# A minibinder against the strands and loops of an archaeal kinase

A site made of strands and loops poses two chemical problems at once: its exposed hydrophobic side chains need covering, while the backbone groups among them need hydrogen bonds to replace the water they lose. Here that site belongs to a non-specific serine/threonine protein kinase from Methanomicrobiales. All structures and binding outcomes below are computed predictions, not measurements.

Target sequence: MPIDADIIKSLHKYEIRILHALERMMKHYRWVPEDDLRAAVKLSPPEMKYRLGNLIHRDLIRSDSVPYKGYTLVFAGYDALALSDLAGKKTISALGSMVGVGKESEIYEALGFGIVILKLHKVGQRSFQTLKTNREYMPGEGHCPWIFASAKSAKREYEALKALNGKVNVPVPIDINRHVIVMSQVSGANLIRCVLEDPDTIYRQILDEVKKAYAAGFIHGDLSEYNIMTDGETVWLIDWPQWIPPTHQNADAVLRHDLENVITYFAKKYQTKYDLEEAVSFVTKP

Starting binder: QKIDEEEIEQLKRQVVPLAKFVKKLEKQGFDKKLIKELSRVLQQLAKELAKGDKPDTEEIEKLMDEIFKDQAIILKNSGTFKWIF

Predicted structure:
Amino acid sequence: MPIDADIIKSLHKYEIRILHALERMMKHYRWVPEDDLRAAVKLSPPEMKYRLGNLIHRDLIRSDSVPYKGYTLVFAGYDALALSDLAGKKTISALGSMVGVGKESEIYEALGFGIVILKLHKVGQRSFQTLKTNREYMPGEGHCPWIFASAKSAKREYEALKALNGKVNVPVPIDINRHVIVMSQVSGANLIRCVLEDPDTIYRQILDEVKKAYAAGFIHGDLSEYNIMTDGETVWLIDWPQWIPPTHQNADAVLRHDLENVITYFAKKYQTKYDLEEAVSFVTKP
Amino acid sequence: QKIDEEEIEQLKRQVVPLAKFVKKLEKQGFDKKLIKELSRVLQQLAKELAKGDKPDTEEIEKLMDEIFKDQAIILKNSGTFKWIF
Repeated sequence: MPIDADIIKSLHKYEIRILHALERMMKHYRWVPEDDLRAAVKLSPPEMKYRLGNLIHRDLIRSDSVPYKGYTLVFAGYDALALSDLAGKKTISALGSMVGVGKESEIYEALGFGIVILKLHKVGQRSFQTLKTNREYMPGEGHCPWIFASAKSAKREYEALKALNGKVNVPVPIDINRHVIVMSQVSGANLIRCVLEDPDTIYRQILDEVKKAYAAGFIHGDLSEYNIMTDGETVWLIDWPQWIPPTHQNADAVLRHDLENVITYFAKKYQTKYDLEEAVSFVTKP
Repeated sequence: QKIDEEEIEQLKRQVVPLAKFVKKLEKQGFDKKLIKELSRVLQQLAKELAKGDKPDTEEIEKLMDEIFKDQAIILKNSGTFKWIF
């Protein structure tokens, strides 16, 4: 379900308090017991019932009554917490349209200082759909691994964007909260959607950005025509949560795979004949 | 309530994207008076952020509020955005 700005705007301070308590207590419970939750948020039983009812109705939490009455956050509740915090800091003021839905993320336009991009990391969402029980996915992450995996993925990407900003054409990192990154909007479209007038020039620009990232200590780890943006004159590298350093034991294989994906794409679409060893040599040369 | 060093670094990273946004608004024919005001406020913010040692955090917050106000007025009839607060 796309984010609903009206739901976020209408959240009562007691409802936000409940969402925060759920986030904390879900480290210890798959379903946070109602009495423990009420004690933590210090609301009367009638107030608690009313607020929980609103949160359930808005699909921000779920309840279960077996073996006891309990509650848990869902992605929409986690989204609400992150976006409420970002709005409170004035990092964003308004939500725009959803502009992308990926396997592990959702992308929205928003209004902050100008138009910004919100990237909501949704790691494990697809795995929950393919598994019969969510408790078996990513053991060792407690009772809600998807929240922690998503926040960790966002943190990894934000670290890369901060380190690469000013060195490599990447989206400008603006802010992060939980699983949500706020970043600048880049020009153009994904390479897969483009028909290039001069493929050789764009290919060389891609190699230049990969080389600069490598020198800065970053191998992309998931480079492809889906993660390269261009307006036909400039390229940007996006989607960095899989990055590894050149000191990683698999660095050479990962870099070669990144470059092979790009070379294969250009060969298929433009019948180019770029050499992998030449590309690797160029990227890794000081 | 005071913005910290990390928040200032975040704002510095936004100056160029915001300048591009203002130029895009000019090309799209939005209210020219408000766009000129937004451009002026952005220039003041960039100037304050460029101070090395201790930028005036109250002035920065005032300029941020002016930017949010101006862009909200400019975009209010577009139907593109739904305000969160």

The binder has 85 residues, arranged as three helices and a tail. Helix 1 crosses the target's Val172 and Ile174, and joins helix 3 in surrounding the target's Phe113. The tail follows the target strand from Ser93 to Gly96. Each variant is built on, and compared with, the best design so far, which we call the reference.

## The tail and helix 1

L75F+F81G makes predicted binding weaker. The binder's Phe81 covers a patch formed by the target's Ala94, Gly96, Ala110, Leu111 and Ile115, all of which glycine gives up. Nearby, binder Ile84 loses its backbone hydrogen bond to target Ser93. Phe75 extends the old leucine's reach from Leu111 to Ile115, apparently too little to compensate for a loosened tail.

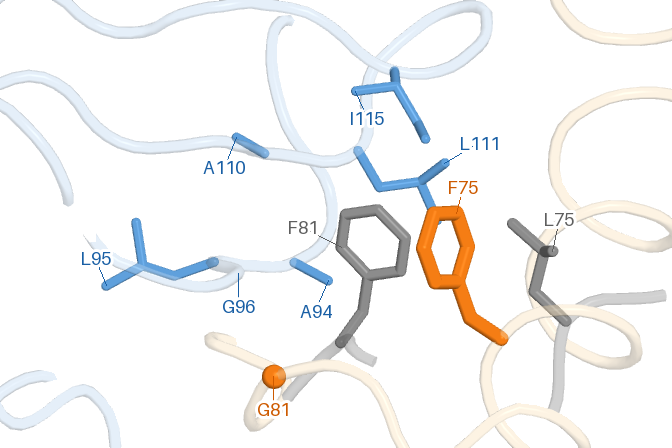
F81G and L75F, with old side chains gray, new ones orange, and target residues including Ala94, Leu111 and Ile115 blue. Each close-up shows one of several predicted models, with close polar atoms joined by dashes; the text counts only contacts that most of the models share.

The E6W+L45K variant is one to drop, with much worse predicted binding. In the reference, binder Glu6 forms a salt bridge with target Lys162, and Leu45 on helix 2 grazes target Phe113. The variant cannot be placed reliably, so there are no new contacts to read. Losing the charge pair or putting lysine in hydrophobic surroundings could each be responsible.

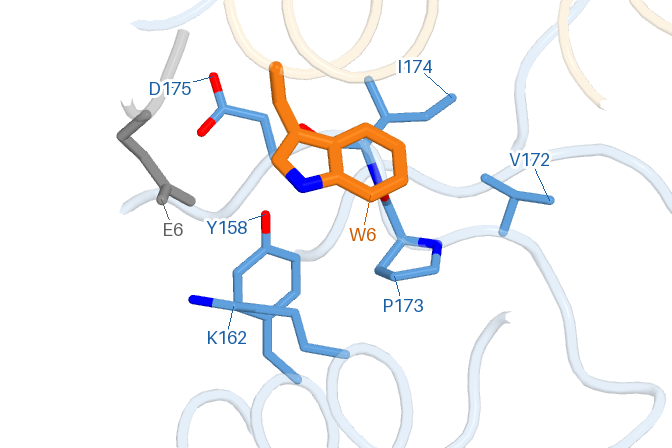
E6W laid onto the earlier design's pose, near target Tyr158, Lys162 and Asp175.

Q10R+R13W leaves predicted affinity about unchanged. Binder Arg10 keeps the glutamine's contact with target Ile174 and adds a hydrogen bond to its backbone. Trp13 gives up the arginine's bonds to target Tyr158 and Pro173, lying against Asn165, Gly166 and Val172. Gains and losses may cancel.

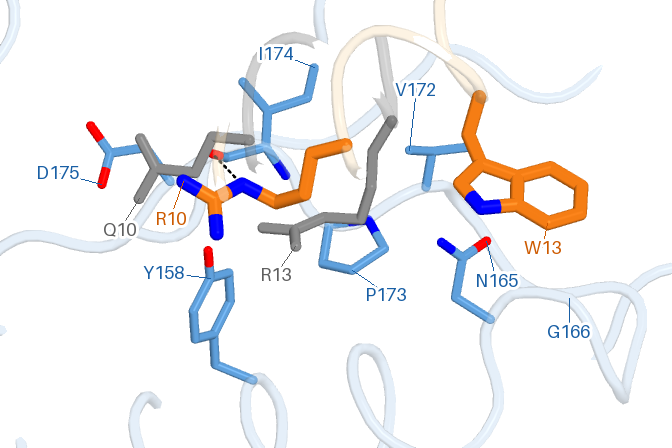
R13W and Q10R beside target Tyr158, Asn165, Val172 and Ile174.

The L18I+F85M variant is predicted to bind about as well as the reference. Binder Ile18 meets target Phe113 as leucine does. At the tail's tip, Met85 keeps the phenylalanine's contact with target Ser93 and trades Ala87 for Lys90. Both positions seem to allow some variation in hydrophobic shape.

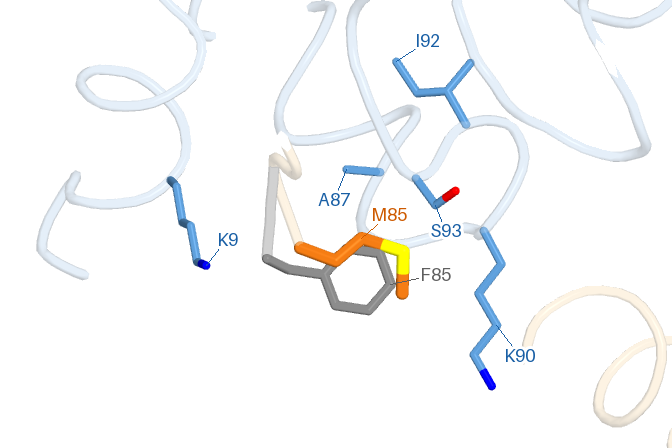
F85M with target Ala87, Lys90 and Ser93.

Against the reference, Q14R+F85L wins on predicted binding by a wide margin, and both changes are carried forward. Binder Arg14 retains the glutamine's contacts with target Phe113 and Ile174 and adds a hydrogen bond to the backbone of Lys90. Leu85 touches target Ala87 and Ser93, as phenylalanine does, while binder Gln10 and Pro17 gain contacts around target Ile174. Arginine plausibly suits this spot because its long stem can cross hydrophobic groups and deliver a donor to a carbonyl beyond, but neither change is tested alone.

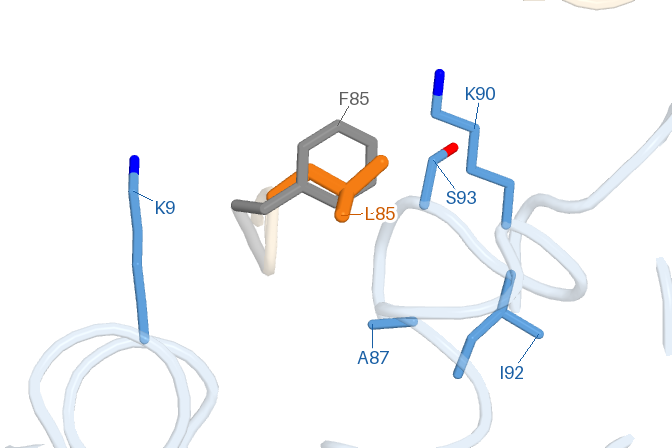
F85L beside target Ala87, Ile92 and Ser93.

## Helix 3 and the target's Phe113 loop

With F68L+K82L, the binder is expected to bind about as tightly as the new reference. Leu68 holds target Lys90 and Phe113 but loses the ring's contacts with Ser93 and Gly112. Leu82 picks up target Ala5 and preserves the hydrogen bond to Leu95, which runs between backbones and needs no lysine.

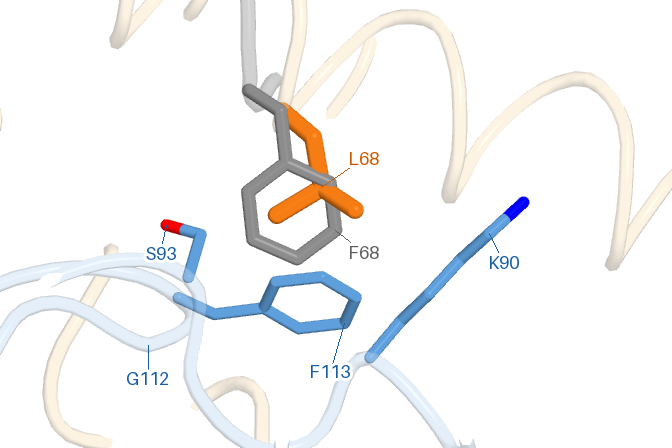
F68L with target Lys90, Ser93, Gly112 and Phe113.

F68E+L85Y makes modelled binding much weaker. Binder Glu68 only brushes target Phe113, and Tyr85 keeps target Ser93 but loses Ala87. Helix 1 also sheds hydrogen bonds. Since leucine is tolerated at 68, the cost of burying a carboxylate against an aromatic ring is a reasonable explanation, although the tyrosine may contribute.

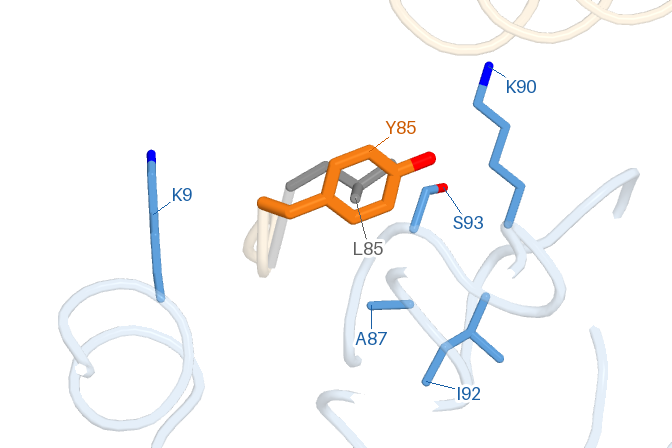
L85Y near target Ala87, Lys90 and Ser93.

The L18F+Q71W variant is discarded, being predicted to bind far worse. In the reference, binder Leu18 contacts target Phe113, while Gln71 hydrogen-bonds to the backbone of the flanking Gly112 and Gly114. No dependable arrangement emerges for the variant. Tryptophan cannot reproduce the amide's paired donor and acceptor, and two larger rings may crowd this loop.

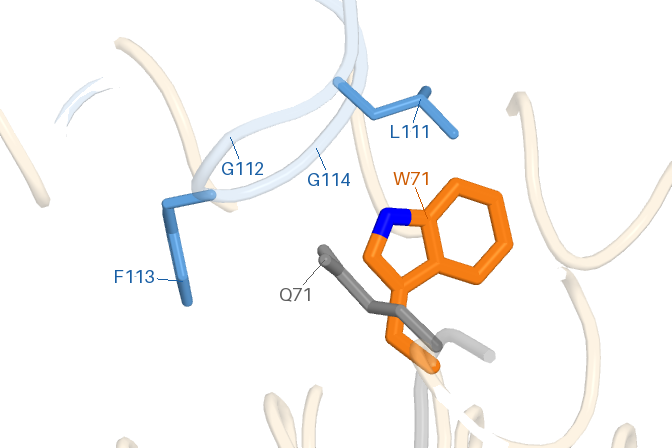
Q71W at the target segment from Leu111 to Gly114.

## The Ala94 and Val172 patches

R13M+I84Y lowers predicted affinity. Binder Met13 stays against target Val172 without the arginine's hydrogen bonds. Tyr84 gains target Ala5 but loses Ile92 and the backbone bond to Ser93. The earlier Trp13 variant also lacks the arginine's bonds and still ties, so suspicion falls on the bulkier tyrosine disturbing the tail.

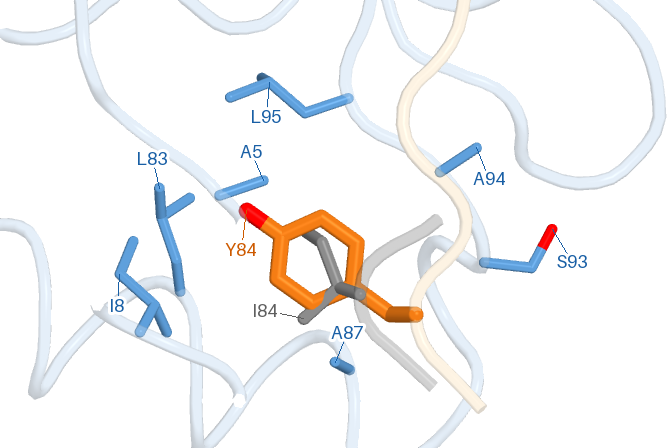
I84Y among target Ala5, Ala87, Ser93 and Leu95.

The F21W+F81M variant binds about as well in the prediction. Binder Met81 still covers target Ala94, Gly96 and Ala110, but releases Leu111 and Ile115. Trp21 adds target Leu111 to the Gly114 and Ile115 contacts of the smaller ring. One change may be making up for the other.

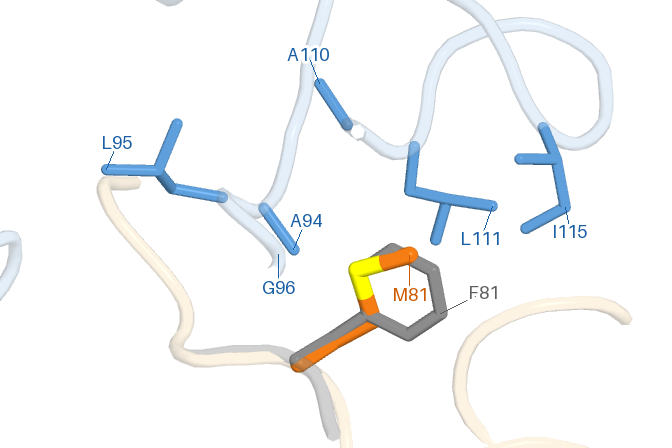
F81M with target Ala94, Gly96, Ala110 and Leu111.

Against the reference, L45V+F81D likely loses on binding, by this computation. Binder Val45 lacks even the leucine's slight touch on target Phe113, and Asp81 abandons the Ala94 patch. The backbone bond to target Leu95 slips from binder Lys82 to Trp83. Together with the glycine variant, this suggests that the patch needs a hydrophobic cover.

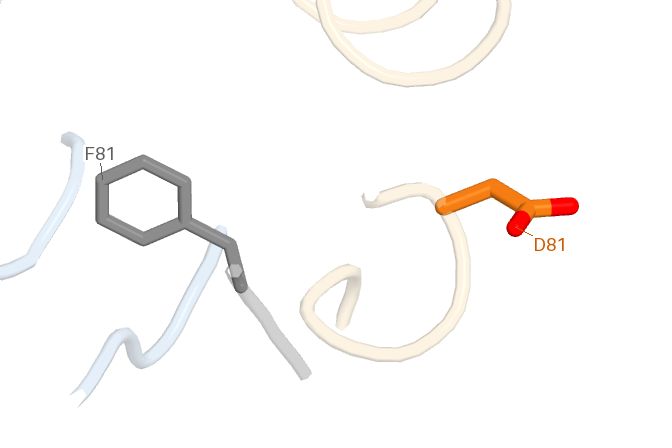
F81D, with the old binder laid onto the new pose and no target residue near enough to draw.

With P17L+W83H, the binder is expected to bind more tightly, and this becomes the reference. Leu17 keeps the proline's contacts with target Ile174 and Ser184 and exchanges Val116 for Val172. His83 retains only Ala94 of the tryptophan's target partners. Elsewhere, binder Arg14 reaches target Thr91 and binder Leu45 settles against Phe113, although Arg13 loses its bond to target Tyr158. Leucine restores a backbone NH to the helix and may seat it better, but the credit belongs to the pair.

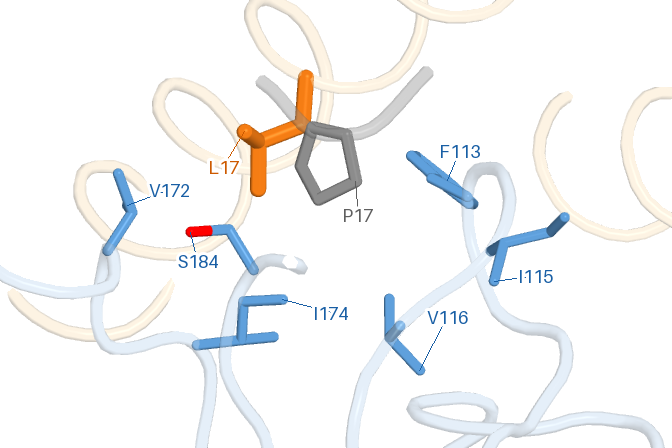
P17L near target Val116, Val172, Ile174 and Ser184.

## Along the target strand and the middle of helix 1

R13K+K82A makes no real difference to predicted binding. Binder Lys13 lets go of target Val172 and Pro173, while Gln10 takes up a hydrogen bond to the Pro173 backbone, perhaps compensating. Ala82 keeps the main-chain bond to target Leu95, again suggesting that the side chain there matters little.

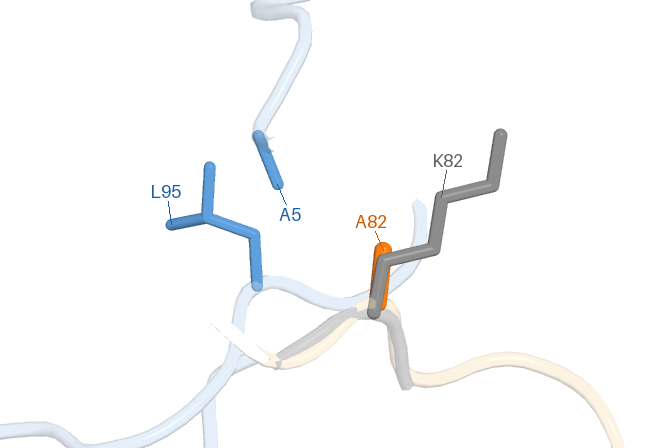
K82A beside target Ala5 and Leu95.

The L17F+F81Y variant is set aside, with far worse computed binding. Binder Phe17 loses target Val172 and Ser184 and scarcely reaches Ile174, while Arg13 loses its bond to target Pro173. Tyr81 gains a hydrogen bond to target Glu109 but leaves Ala94 and Ile115. The ring may be too bulky at 17, and the hydroxyl may pull residue 81 off its patch.

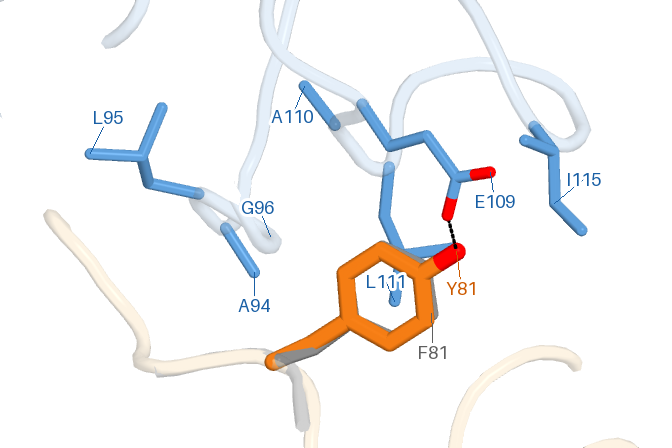
F81Y with target Ala94, Glu109, Leu111 and Ile115.

T80W+K82Y keeps modelled affinity about level. Binder Trp80 exchanges the threonine's hydrogen bond to target Ser97 for one to Glu109, and covers much of the patch from which binder Phe81 partly withdraws. Tyr82 leans on target Ala94, and the Leu95 backbone bond passes to binder His83. One aromatic ring seems simply to stand in for another.

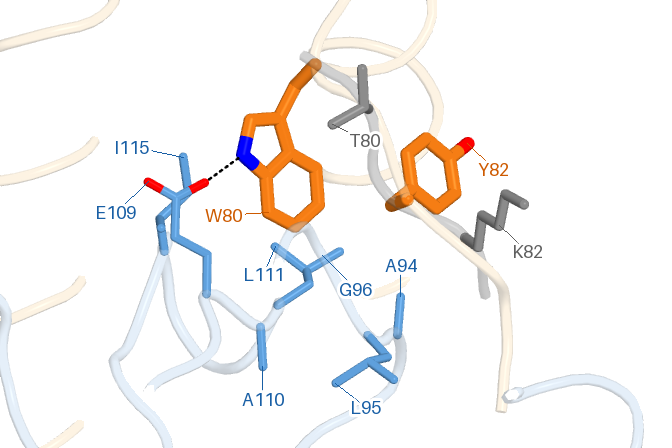
T80W and K82Y, with the old binder laid onto the new pose, near target Ala94, Leu95 and Glu109.

The R13E+D65L variant is expected to bind about as well as the reference. Binder Glu13 stays on target Val172 and hydrogen-bonds to Asn165 instead of Pro173. Leu65 replaces the aspartate's salt bridge to target Lys90 with a nonpolar contact. Neither original charge appears essential.

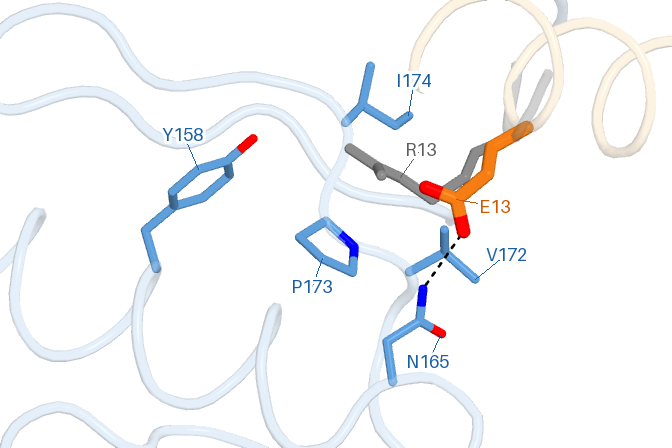
R13E beside target Asn165, Val172 and Pro173.

Against the reference, L17Q+F81I is predicted to lose heavily. Binder Gln17 keeps target Val172 but loses Ile174 and Ser184. Ile81 retains the phenylalanine's partners except target Gly96, and the Leu95 backbone bond again shifts to binder His83. A polar amide probably suits the Ile174 surface poorly, though the branched isoleucine may also unsettle the tail.

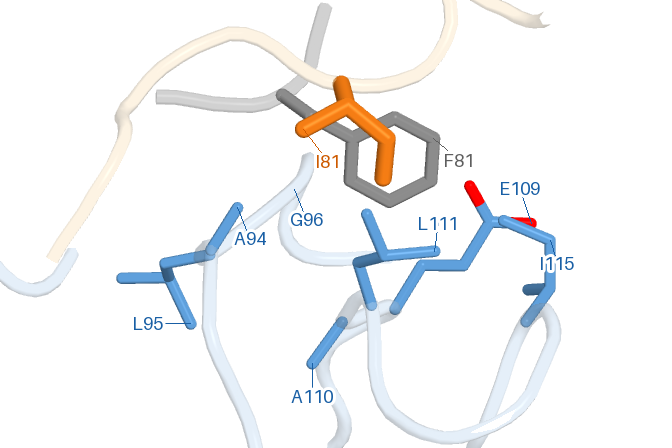
F81I with target Ala94, Gly96, Ala110 and Ile115.

## The whole interface

The best design overall carries Q14R+P17L+W83H+F85L. It is predicted to bind far better than the starting binder, and its interface is modelled with confidence.

Final binder: QKIDEEEIEQLKRRVVLLAKFVKKLEKQGFDKKLIKELSRVLQQLAKELAKGDKPDTEEIEKLMDEIFKDQAIILKNSGTFKHIL

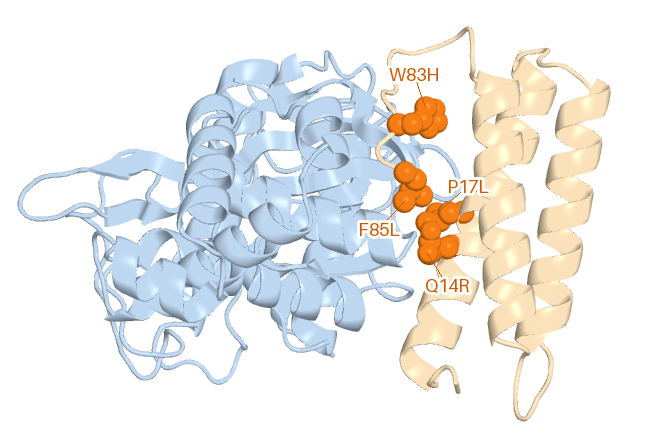
The final complex, with the target pale blue, the binder pale orange, and side chains that differ from the start as orange spheres.

The predictions favor hydrophobic cover combined with hydrogen bonds to the target's backbone. On binder helix 1, that means arginine at 14, reaching the target's Lys90 and Thr91, and leucine at 17, over Val172 and Ile174. Around target Phe113, they favor nonpolar side chains at binder positions 18, 45 and 68, with Gln71 bonding to the neighboring glycines. The tail does best with phenylalanine, or perhaps methionine, at 81, isoleucine at 84 and a hydrophobic residue such as leucine at 85, while its backbone pairs with target Ser93 and Leu95. Binder positions 13 and 82 accept varied chemistry.

Because all changes come in pairs, these assignments remain inferences. On that basis, the predictions favor retaining the binder's Glu6 salt bridge and avoiding charge at 45, 68 and 81, glycine at 81, an aromatic or polar residue at 17, and bulky rings at 18, 71 and 84.